The binder covered a patch of the target where helices run beside a loop and a strand, mixing hydrophobic side chains with acidic ones. The target was an antibiotic biosynthesis monooxygenase from Cyanobacteriota, and the binder was a 124-residue nanobody. All structures and binding effects here are computed estimates that would need checking by experiment.

Target sequence: MTILTVIARIQAKPGMEKQMQQDLLDIVKPTRSEAGCITFDLLTDTNNPTIFMLYENWESQAALDAHFEQPYVKRVLAAYEVTLAEPIVANFLRKIEP

Starting nanobody: QVQLVESGGGLVQPGGSLRLSCAASGFTVSRYGMAWFRQAPGKEREGVSWLSARSDITTYVDSVKDRFTISRHNANNTVYLQMNMLKPEDTAIYYCAASFFASAFTSPSYYAYWGQGTQVTVSS

Modelled complex:
């Protein structure tokens, strides 16, 4: 079936970079254990320490929706009120094969 | 502090119209995905309409398509739901919701902020 790829840009408020990194890092291992999670990588921008990226692959939209119901994810979403600088920009993608 | 306040609900006859307003404070509606959800008595909350930031992309649940229109007015930081040709099955509490994402996803799981709701009653 079609793998759902997500690239999300998450920008921390200045001074909240370490907190944002820890919040996101805490969900990496649990997320990778979720049914339908293929890839879940946390990345930081080498030029701008406030910018984090998530690179994700999911088996289905349903798997991604279930991910947002997880208590550890809801905890990070709640923390965004203090930590998030800009709206999260997420692109939902499918691979184009040669 | 983010707040969403819905208004414009009321009692209306079948075939009538109402315009719901969602006034936002503590964030900018043009930057975030916005949505309307509703909950009828004894039923689960269901999505009604979704509006993504940065574009004019709007989505509607099939039962309201061509009758309801979601829109955004940036100068007053308000999202609207124009409801035309109202039916008794549209009777519900209508909730405005905002996401941390720029896109407006259909699942309520993506919405962090919710208003207290405004009652719409369609009765003959």
């Amino acid at each position: 079936m079609t793998i759902l790829t997500v690239i999300a840009r998450i920008q921390a408020k200045p001074g909240m970079e370490k907190q944002m990194q820890q919040d996101l890092l805490d969900i990496v291992k649990p997320t990778r254990s979720e049914a339908g999670c293929i890839t879940f990588d946390l990345l930081t921008d080498t030029n701008n320490p406030t910018i984090f990226m998530l690179y994700e692959n999911w088996e289905s939209q349903a798997a991604l929706d279930a991910h947002f119901e997880q208590p550890y994810v809801k905890r990070v979403l709640a923390a965004y009120e203090v930590t998030l600088a800009e709206p999260i920009v997420a692109n939902f993608l499918r691979k184009i094969e040669p | 502090q983010v707040q969403l306040v819905e208004s414009g609900g009321g009692l209306v006859q079948p075939g009538g119209s109402l315009r719901l307003s969602c006034a936002a404070s503590g964030f900018t509606v043009s930057r975030y995905g916005m949505a309307w959800f509703r909950q009828a008595p004894g039923k689960e909350r269901e999505g009604v309409s979704w509006l993504s930031a940065r574009s004019d992309i709007t989505t509607y649940v099939d039962s309201v398509k061509d009758r309801f229109t979601i829109s955004r007015h940036n100068a007053n930081n308000t999202v609207y739901l124009q409801m035309n040709m109202l039916k008794p099955e549209d009777t519900a509490i209508y909730y405005c919701a905002a996401s941390f994402f720029a896109s407006a996803f259909t699942s309520p799981s993506y919405y962090a902020y919710w208003g207290q709701g405004t009652q719409v009653t369609v009765s003959s």

Numbering is sequential along each chain, rather than following an antibody scheme. Each candidate was made from, and compared with, the best design so far, called the template.

At the start, the binder's CDR3 made most of the contacts. Its Phe100 lay against the target's Leu77, Tyr80 and Leu84, and its Phe101 against Phe68, Ile88 and Ala90. The backbones of binder residues 100 and 102 hydrogen-bonded to that of the target's Ile88.

## Candidate 1: Y32N/F105V/S109D

The affinity prediction for Y32N/F105V/S109D was a decline from the template. In the starting binder, Tyr32 rested on the target's Pro87, Phe105 on Phe92, and Ser109 hydrogen-bonded to Glu69. The candidate could not be placed reliably, so its contacts are unknown. Removing two rings and putting an acid near a glutamate were both plausible liabilities.

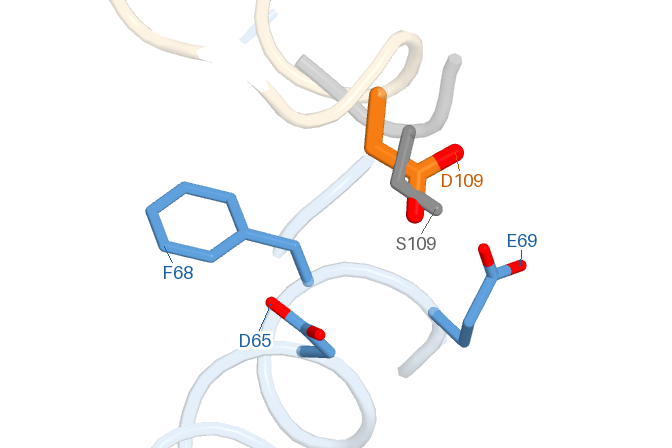
S109D by the target's Asp65, Phe68 and Glu69, with the old side chain gray, the new one orange and target residues blue. Dashes in these pictures mark polar contacts in a single prediction; a bond that most other predictions lack is treated as absent in the text.

## Candidate 2: F100L/F101T/A102V

For the F100L/F101T/A102V variant, binding was expected to be weaker than the template's. These substitutions rewrote the CDR3 stretch running along the target's Ile88, and no dependable pose emerged. Leucine and threonine offer less hydrophobic surface than phenylalanine, which may have left this patch poorly covered.

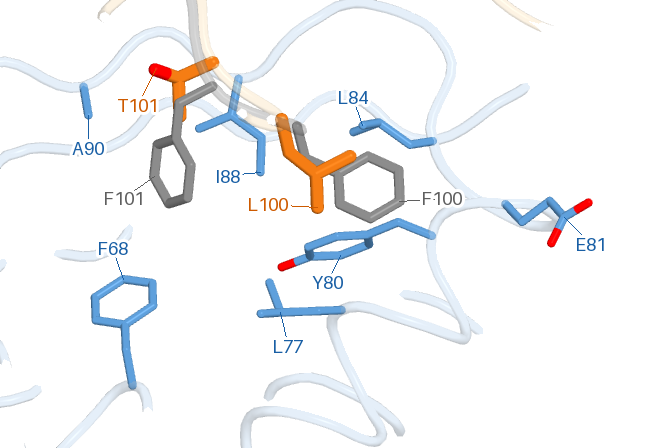
F100L and F101T among target residues including Phe68, Leu77, Tyr80 and Ile88.

## Candidate 3: Y110F

Taken on its own, Y110F appeared binding-neutral in the prediction. Without its hydroxyl, this CDR3 residue lost a hydrogen bond to the target's Asp65, but the ring stayed on Phe68 and also reached Phe92. The changes may have offset each other. The template kept Tyr110.

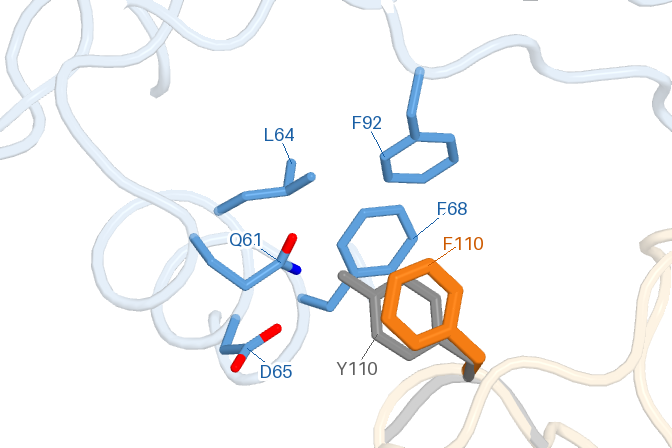
Y110F with the target's Gln61, Leu64, Asp65, Phe68 and Phe92.

## Candidate 4: F100W

Introducing F100W greatly increased the predicted affinity. Tryptophan preserved phenylalanine's packing against the target's Leu77, Tyr80 and Leu84, along with the backbone bond to Ile88. It added contact with Glu81 and a hydrogen bond to the backbone of Leu77. The indole probably suited the site because it combines a broader hydrophobic face with an NH donor that phenylalanine lacks. This candidate became the template.

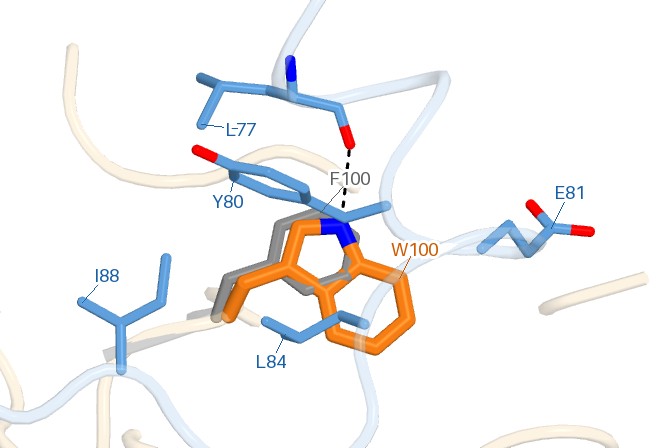
F100W with the target's Leu77, Tyr80, Glu81, Leu84 and Ile88.

## Candidate 5: V29S/S107R

V29S/S107R, when placed in the template, shifted predicted binding unfavorably. In CDR3, Ser107 had only grazed the target's Asp65, whereas arginine formed a salt bridge with it. Binder position 29, in CDR1, had no consistent target contact either way. The contacts did not explain the decline, though losing valine might have unsettled CDR1.

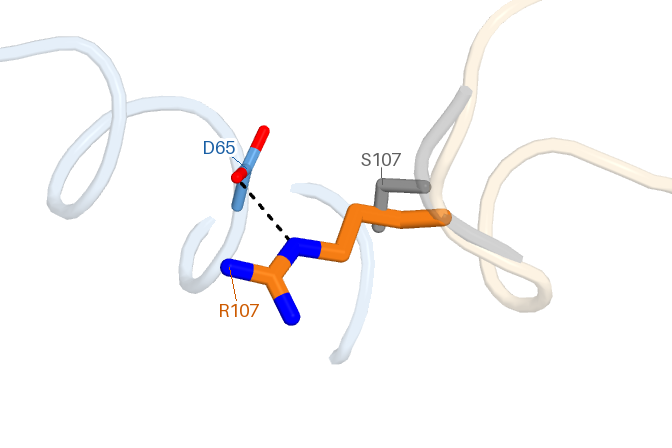
S107R beside the target's Asp65.

## Candidate 6: Y32H/W100V/Y110F

Given Y32H/W100V/Y110F, the candidate was expected to fall far short of the template. The binder's His32 kept tyrosine's contact with the target's Pro87, and Phe110 traded hydrogen bonds to Gln61 and Asp65 for packing on Leu64. Val100 still touched Leu77 and Tyr80 but lost Glu81, Leu84 and the bond to Leu77's backbone. Valine's small size was the likeliest problem, although it was not tested alone.

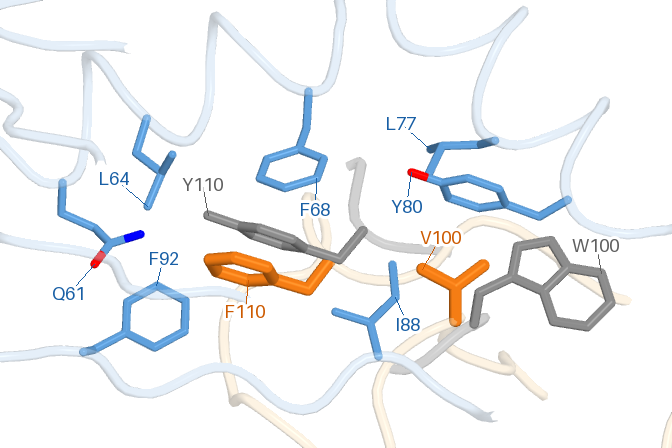
W100V and Y110F among target residues including Phe68, Leu77, Tyr80 and Phe92.

## Candidate 7: W100L/Y110F

The affinity forecast for W100L/Y110F was a steep drop from the template. Like valine, the binder's Leu100 missed the target's Glu81 and Leu84 and had no side-chain donor for Leu77's backbone. Phe110 again gave up its hydrogen bonds. Since Y110F had been neutral in the starting design, the loss of tryptophan probably mattered more.

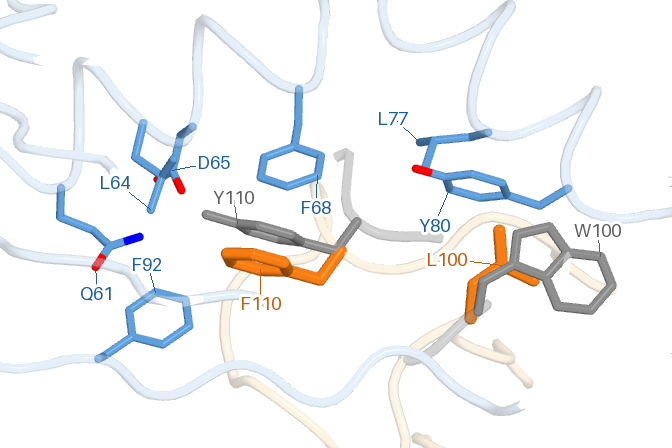
W100L and Y110F among target residues including Asp65, Phe68, Leu77 and Tyr80.

## Candidate 8: R54K/F101G/S109R

For R54K/F101G/S109R, the expectation was much weaker binding than the template's. The candidate had no trustworthy pose. In the template, Arg54 of CDR2 made no lasting target contact, while Ser109 hydrogen-bonded to the target's Glu69 and Phe101 covered Phe68, Ile88 and Ala90. Glycine would remove that cover and loosen the loop, making it a reasonable suspect.

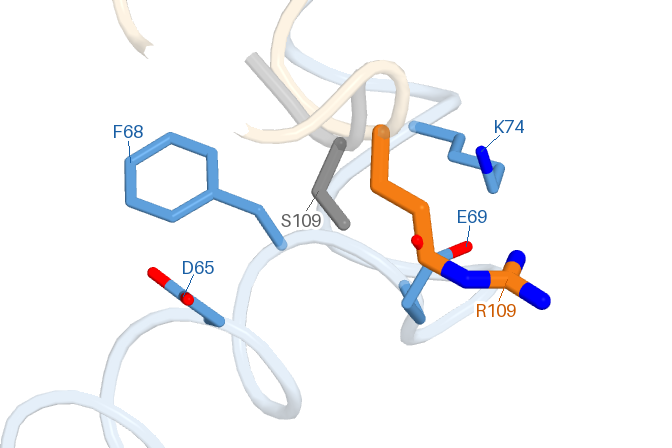
S109R laid onto the earlier design's pose, with the target's Asp65, Phe68, Glu69 and Lys74.

## Candidate 9: W100F/F105P/S109K

Taken together, W100F/F105P/S109K appeared to strongly disfavor binding in the model. The binder's Phe100 lost the target's Leu77 and Glu81, and Pro105 no longer reached Phe92. Lys109 replaced serine's hydrogen bond to Glu69 with a salt bridge but left Phe68. The new charge pair apparently could not make up for the lost packing.

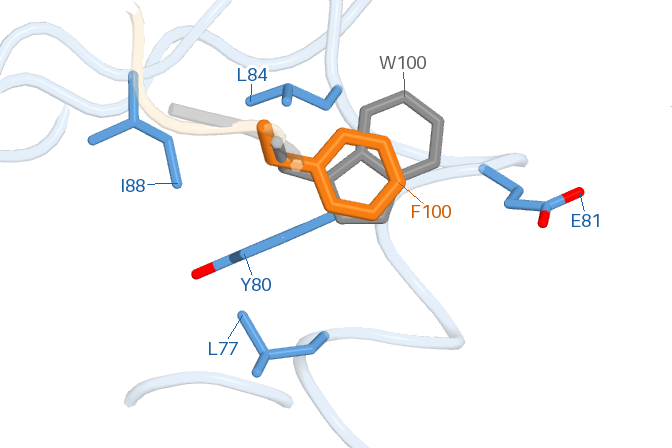
W100F with the target's Leu77, Tyr80, Glu81, Leu84 and Ile88.

## Candidate 10: Y32K/R54N/W100F

Introducing Y32K/R54N/W100F decreased the computed affinity. The binder's Lys32 left the target's Pro87 for a salt bridge with Glu81, and Asn54 only brushed Pro87. This time Phe100 retained tryptophan's packing partners but still lacked the hydrogen bond to Leu77. That fitted a role for the indole NH, though the CDR1 change could also have contributed.

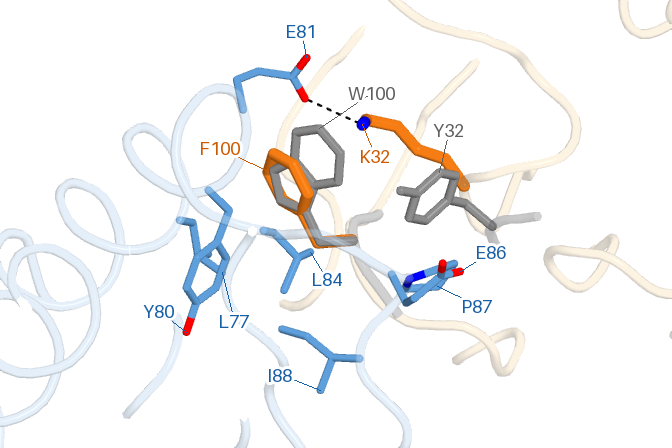
W100F and Y32K among target residues including Leu77, Glu81 and Pro87.

## Candidate 11: F105P/S109K

Placed in the template, F105P/S109K shifted modelled binding sharply for the worse. Again the binder's Pro105 lost the target's Phe92, and Lys109 paired with Glu69. Trp100, although unchanged, lost its bond to Leu77 and its packing on Glu81 and Leu84. Proline's rigid backbone or lysine's length may have displaced the wider CDR3 loop.

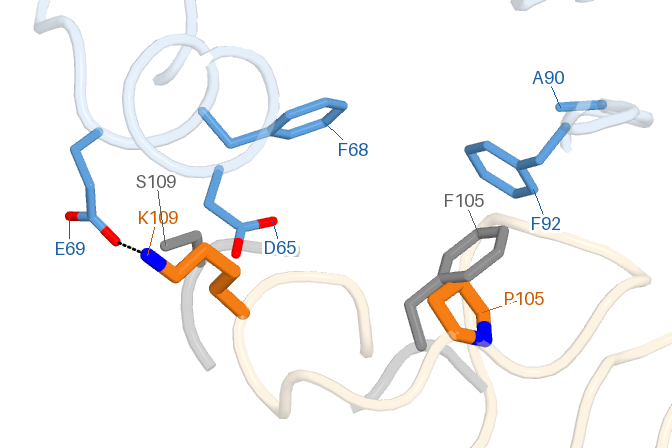
S109K and F105P among target residues including Phe68, Glu69 and Phe92.

## Candidate 12: R31I/F105Y/Y113W

With R31I/F105Y/Y113W, the candidate was predicted to lag far behind the template. The binder's Ile31 stayed on the target's Pro87 but lost arginine's salt bridge to Glu86 and hydrogen bond to Ala85's backbone. Trp113 lost tyrosine's bond to Glu81. Tyr105 kept Phe92 and added a bond to Ala90's backbone, so the losses at the two glutamates looked the more likely cause.

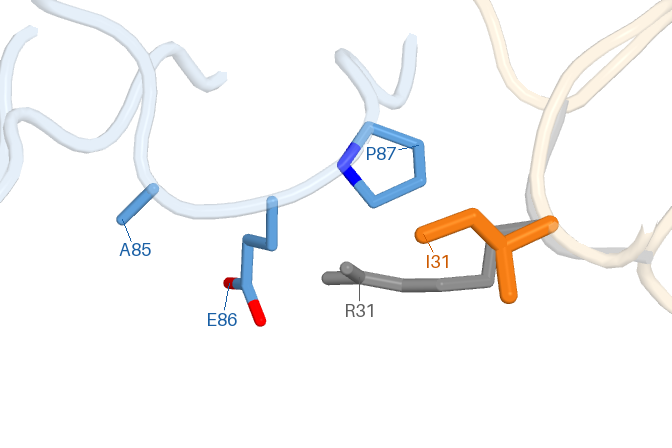
R31I with the target's Ala85, Glu86 and Pro87.

## Candidate 13: S103D/T106S/S107R

The affinity estimate for S103D/T106S/S107R was an improvement over the template. The binder's Arg107 turned a glancing contact with the target's Asp65 into a salt bridge. Asp103 merely skimmed Ala90, position 106 stayed out of steady contact, and the unchanged Arg54 gained a bond to Ala90's backbone. The same salt bridge had appeared in the weaker candidate 5, so S107R could not take the credit alone. All three substitutions were carried forward.

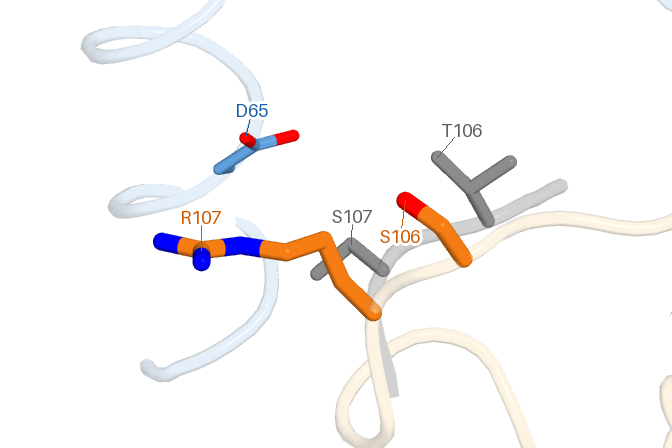
S107R and T106S near the target's Asp65.

## Candidate 14: F101I

For the F101I variant, binding was projected to be weaker than the template's. Phenylalanine had packed against the target's Phe68, Ile88 and Ala90, whereas isoleucine made only marginal contact with these and Phe92. The binder's Arg31 and Tyr32 also lost Pro87. Hydrophobicity alone seemed insufficient here, with the ring's reach and flat shape probably needed too.

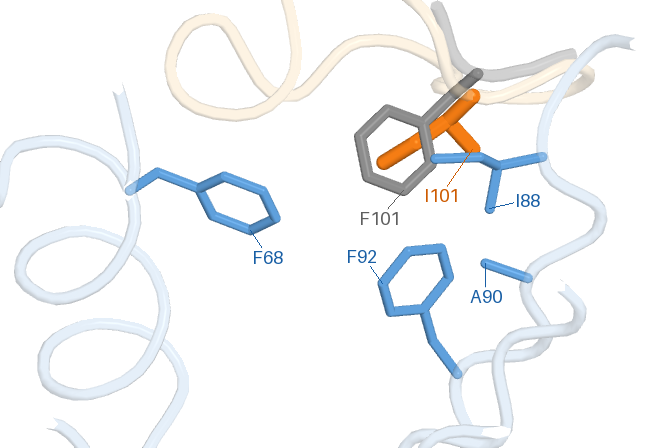
F101I with the target's Phe68, Ile88, Ala90 and Phe92.

## Candidate 15: S109D/Y113D

As a pair, S109D/Y113D appeared in the calculations to weigh heavily against binding. The binder's Ser109 had rested against the target's Phe68 and Glu69, and Tyr113 had hydrogen-bonded to Glu81. The new aspartates sat close to Glu69 and Glu81 respectively, so repulsion between like charges was the natural explanation.

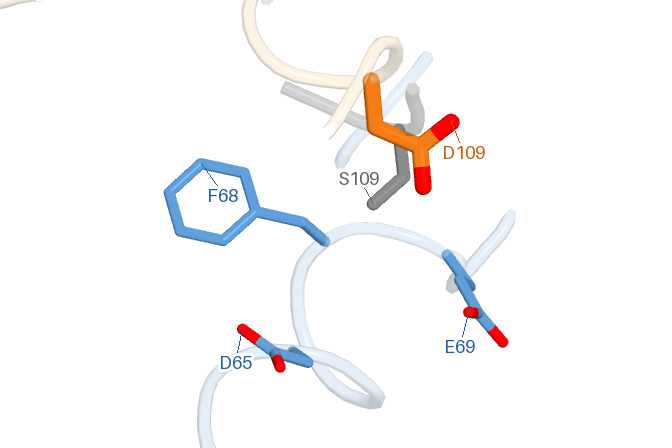
S109D with the target's Asp65, Phe68 and Glu69.

## Candidate 16: G26Y/G33V

Introducing G26Y/G33V raised the predicted affinity. Neither CDR1 position held a steady target contact before or after. Elsewhere, the binder's Arg54 took over the salt bridge to the target's Glu86 from Arg31, which now bonded to Ala85's backbone, and framework Val2 reached Glu81. Replacing flexible glycines may have stiffened or repositioned CDR1, but any such effect was indirect. This pair joined the template.

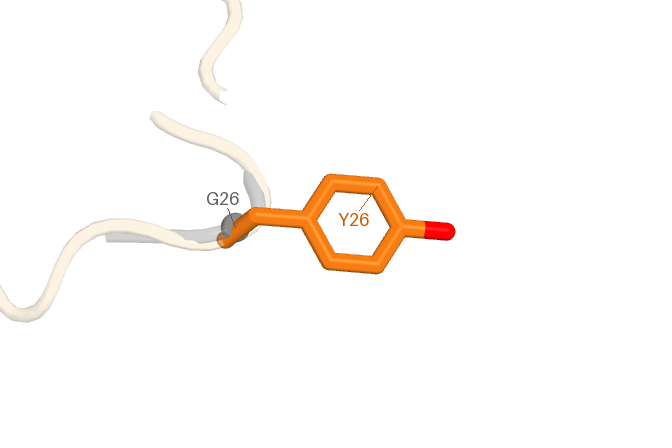
G26Y, with the old binder laid onto the new pose and no target residue close enough to draw.

## Candidate 17: R107S/S109K/Y110A

R107S/S109K/Y110A, once in the template, moved computed binding far in the unfavorable direction. The binder's Ser107 gave up the salt bridge to the target's Asp65, while Lys109 swapped a hydrogen bond to Asp65 for a salt bridge with Glu69. Ala110 lost tyrosine's bond to Gln61 and its packing on Leu64, Phe68 and Phe92. Uncovering that hydrophobic patch was probably costly.

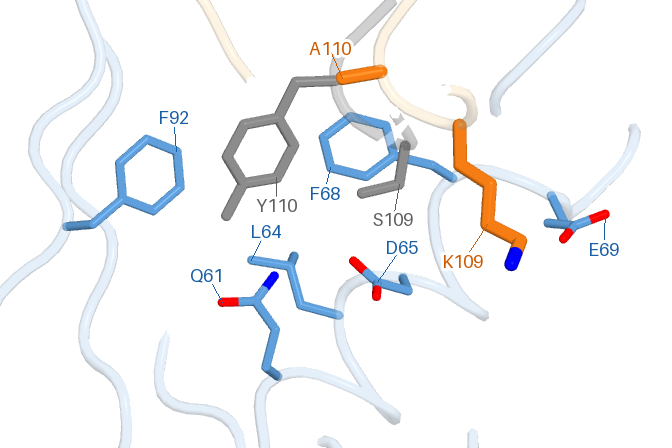
S109K and Y110A among target residues including Asp65, Phe68, Glu69 and Phe92.

## Candidate 18: R54Y/F101M/A102Y

Given R54Y/F101M/A102Y, binding was expected to end up well below the template's. No reliable pose was found. The substitutions removed the binder arginine paired with the target's Glu86 and the ring covering Phe68. They also put a bulky tyrosine where Ala102 had sat against Pro87 and Val89. Any of these could have disrupted the fit.

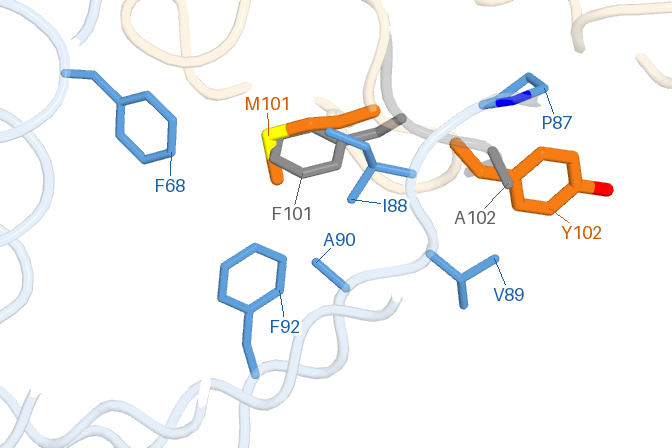
F101M and A102Y among target residues including Phe68, Pro87, Ile88 and Val89.

## Candidate 19: A102L/S109Q

The affinity prediction for A102L/S109Q was a large decline from the template. The binder's Leu102 kept alanine's contacts with the target's Pro87, Ile88 and Val89, while Gln109 left Asp65 for Glu69. Binder Arg54 lost its salt bridge to Glu86, and Tyr110 lost Phe92. The larger side chains may have nudged the binder out of position, though the contacts did not show which mattered.

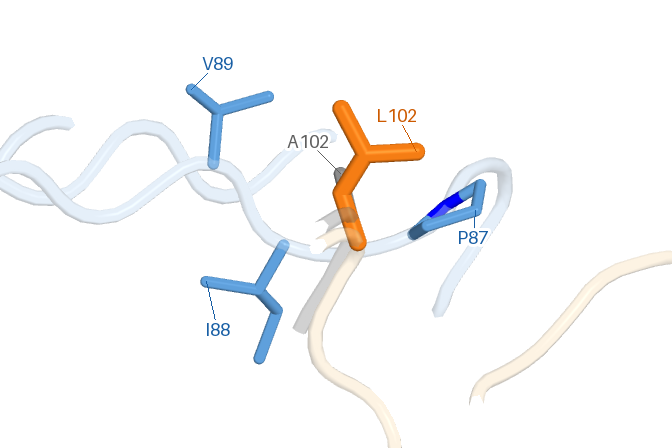
A102L with the target's Pro87, Ile88 and Val89.

## The final design

The best design overall was candidate 16, carrying G26Y/G33V/F100W/S103D/T106S/S107R. Its interface was modelled with confidence, and it was predicted to bind far better than the starting nanobody.

Final sequence: QVQLVESGGGLVQPGGSLRLSCAASYFTVSRYVMAWFRQAPGKEREGVSWLSARSDITTYVDSVKDRFTISRHNANNTVYLQMNMLKPEDTAIYYCAASWFADAFSRPSYYAYWGQGTQVTVSS

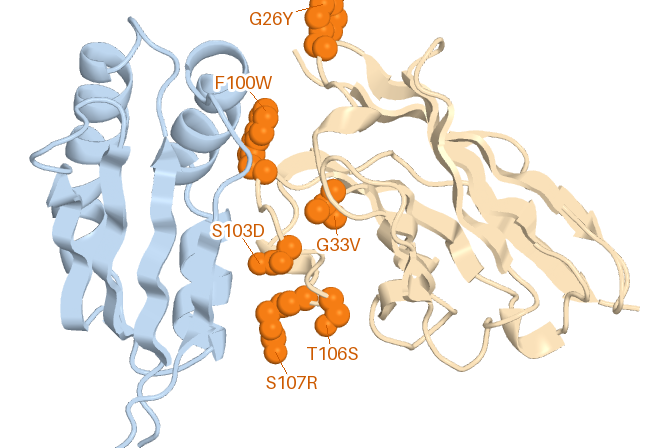
The whole final complex, with the target pale blue, the binder pale orange and side chains that differ from the start as orange spheres.

## What this target wants from a binder

The predictions favored an aromatic CDR3 whose backbone bonded to the target's Ile88. The clearest preferences were tryptophan at binder position 100, covering the target's Leu77, Tyr80 and Leu84 while donating a hydrogen bond, and phenylalanine at 101, over Phe68, Ile88 and Ala90. Grouped substitutions also suggested keeping rings at binder positions 105 and 110, against the target's Phe92 and Phe68, and small residues at 102 and 109.

Around that core, the favored design met the target's acids with positive charges or hydrogen-bond donors: binder Arg107 at Asp65, Arg54 at Glu86 and Tyr113 at Glu81. In CDR1, it had Arg31 and Tyr32 against the target's loop, supported perhaps by Tyr26 and Val33.

The predictions argued against shrinking the aromatic anchors, putting proline at binder position 105, or placing acids beside the target's Glu69 and Glu81. They also gave no reason to trade packing for a salt bridge, since every candidate that did so was expected to bind more weakly.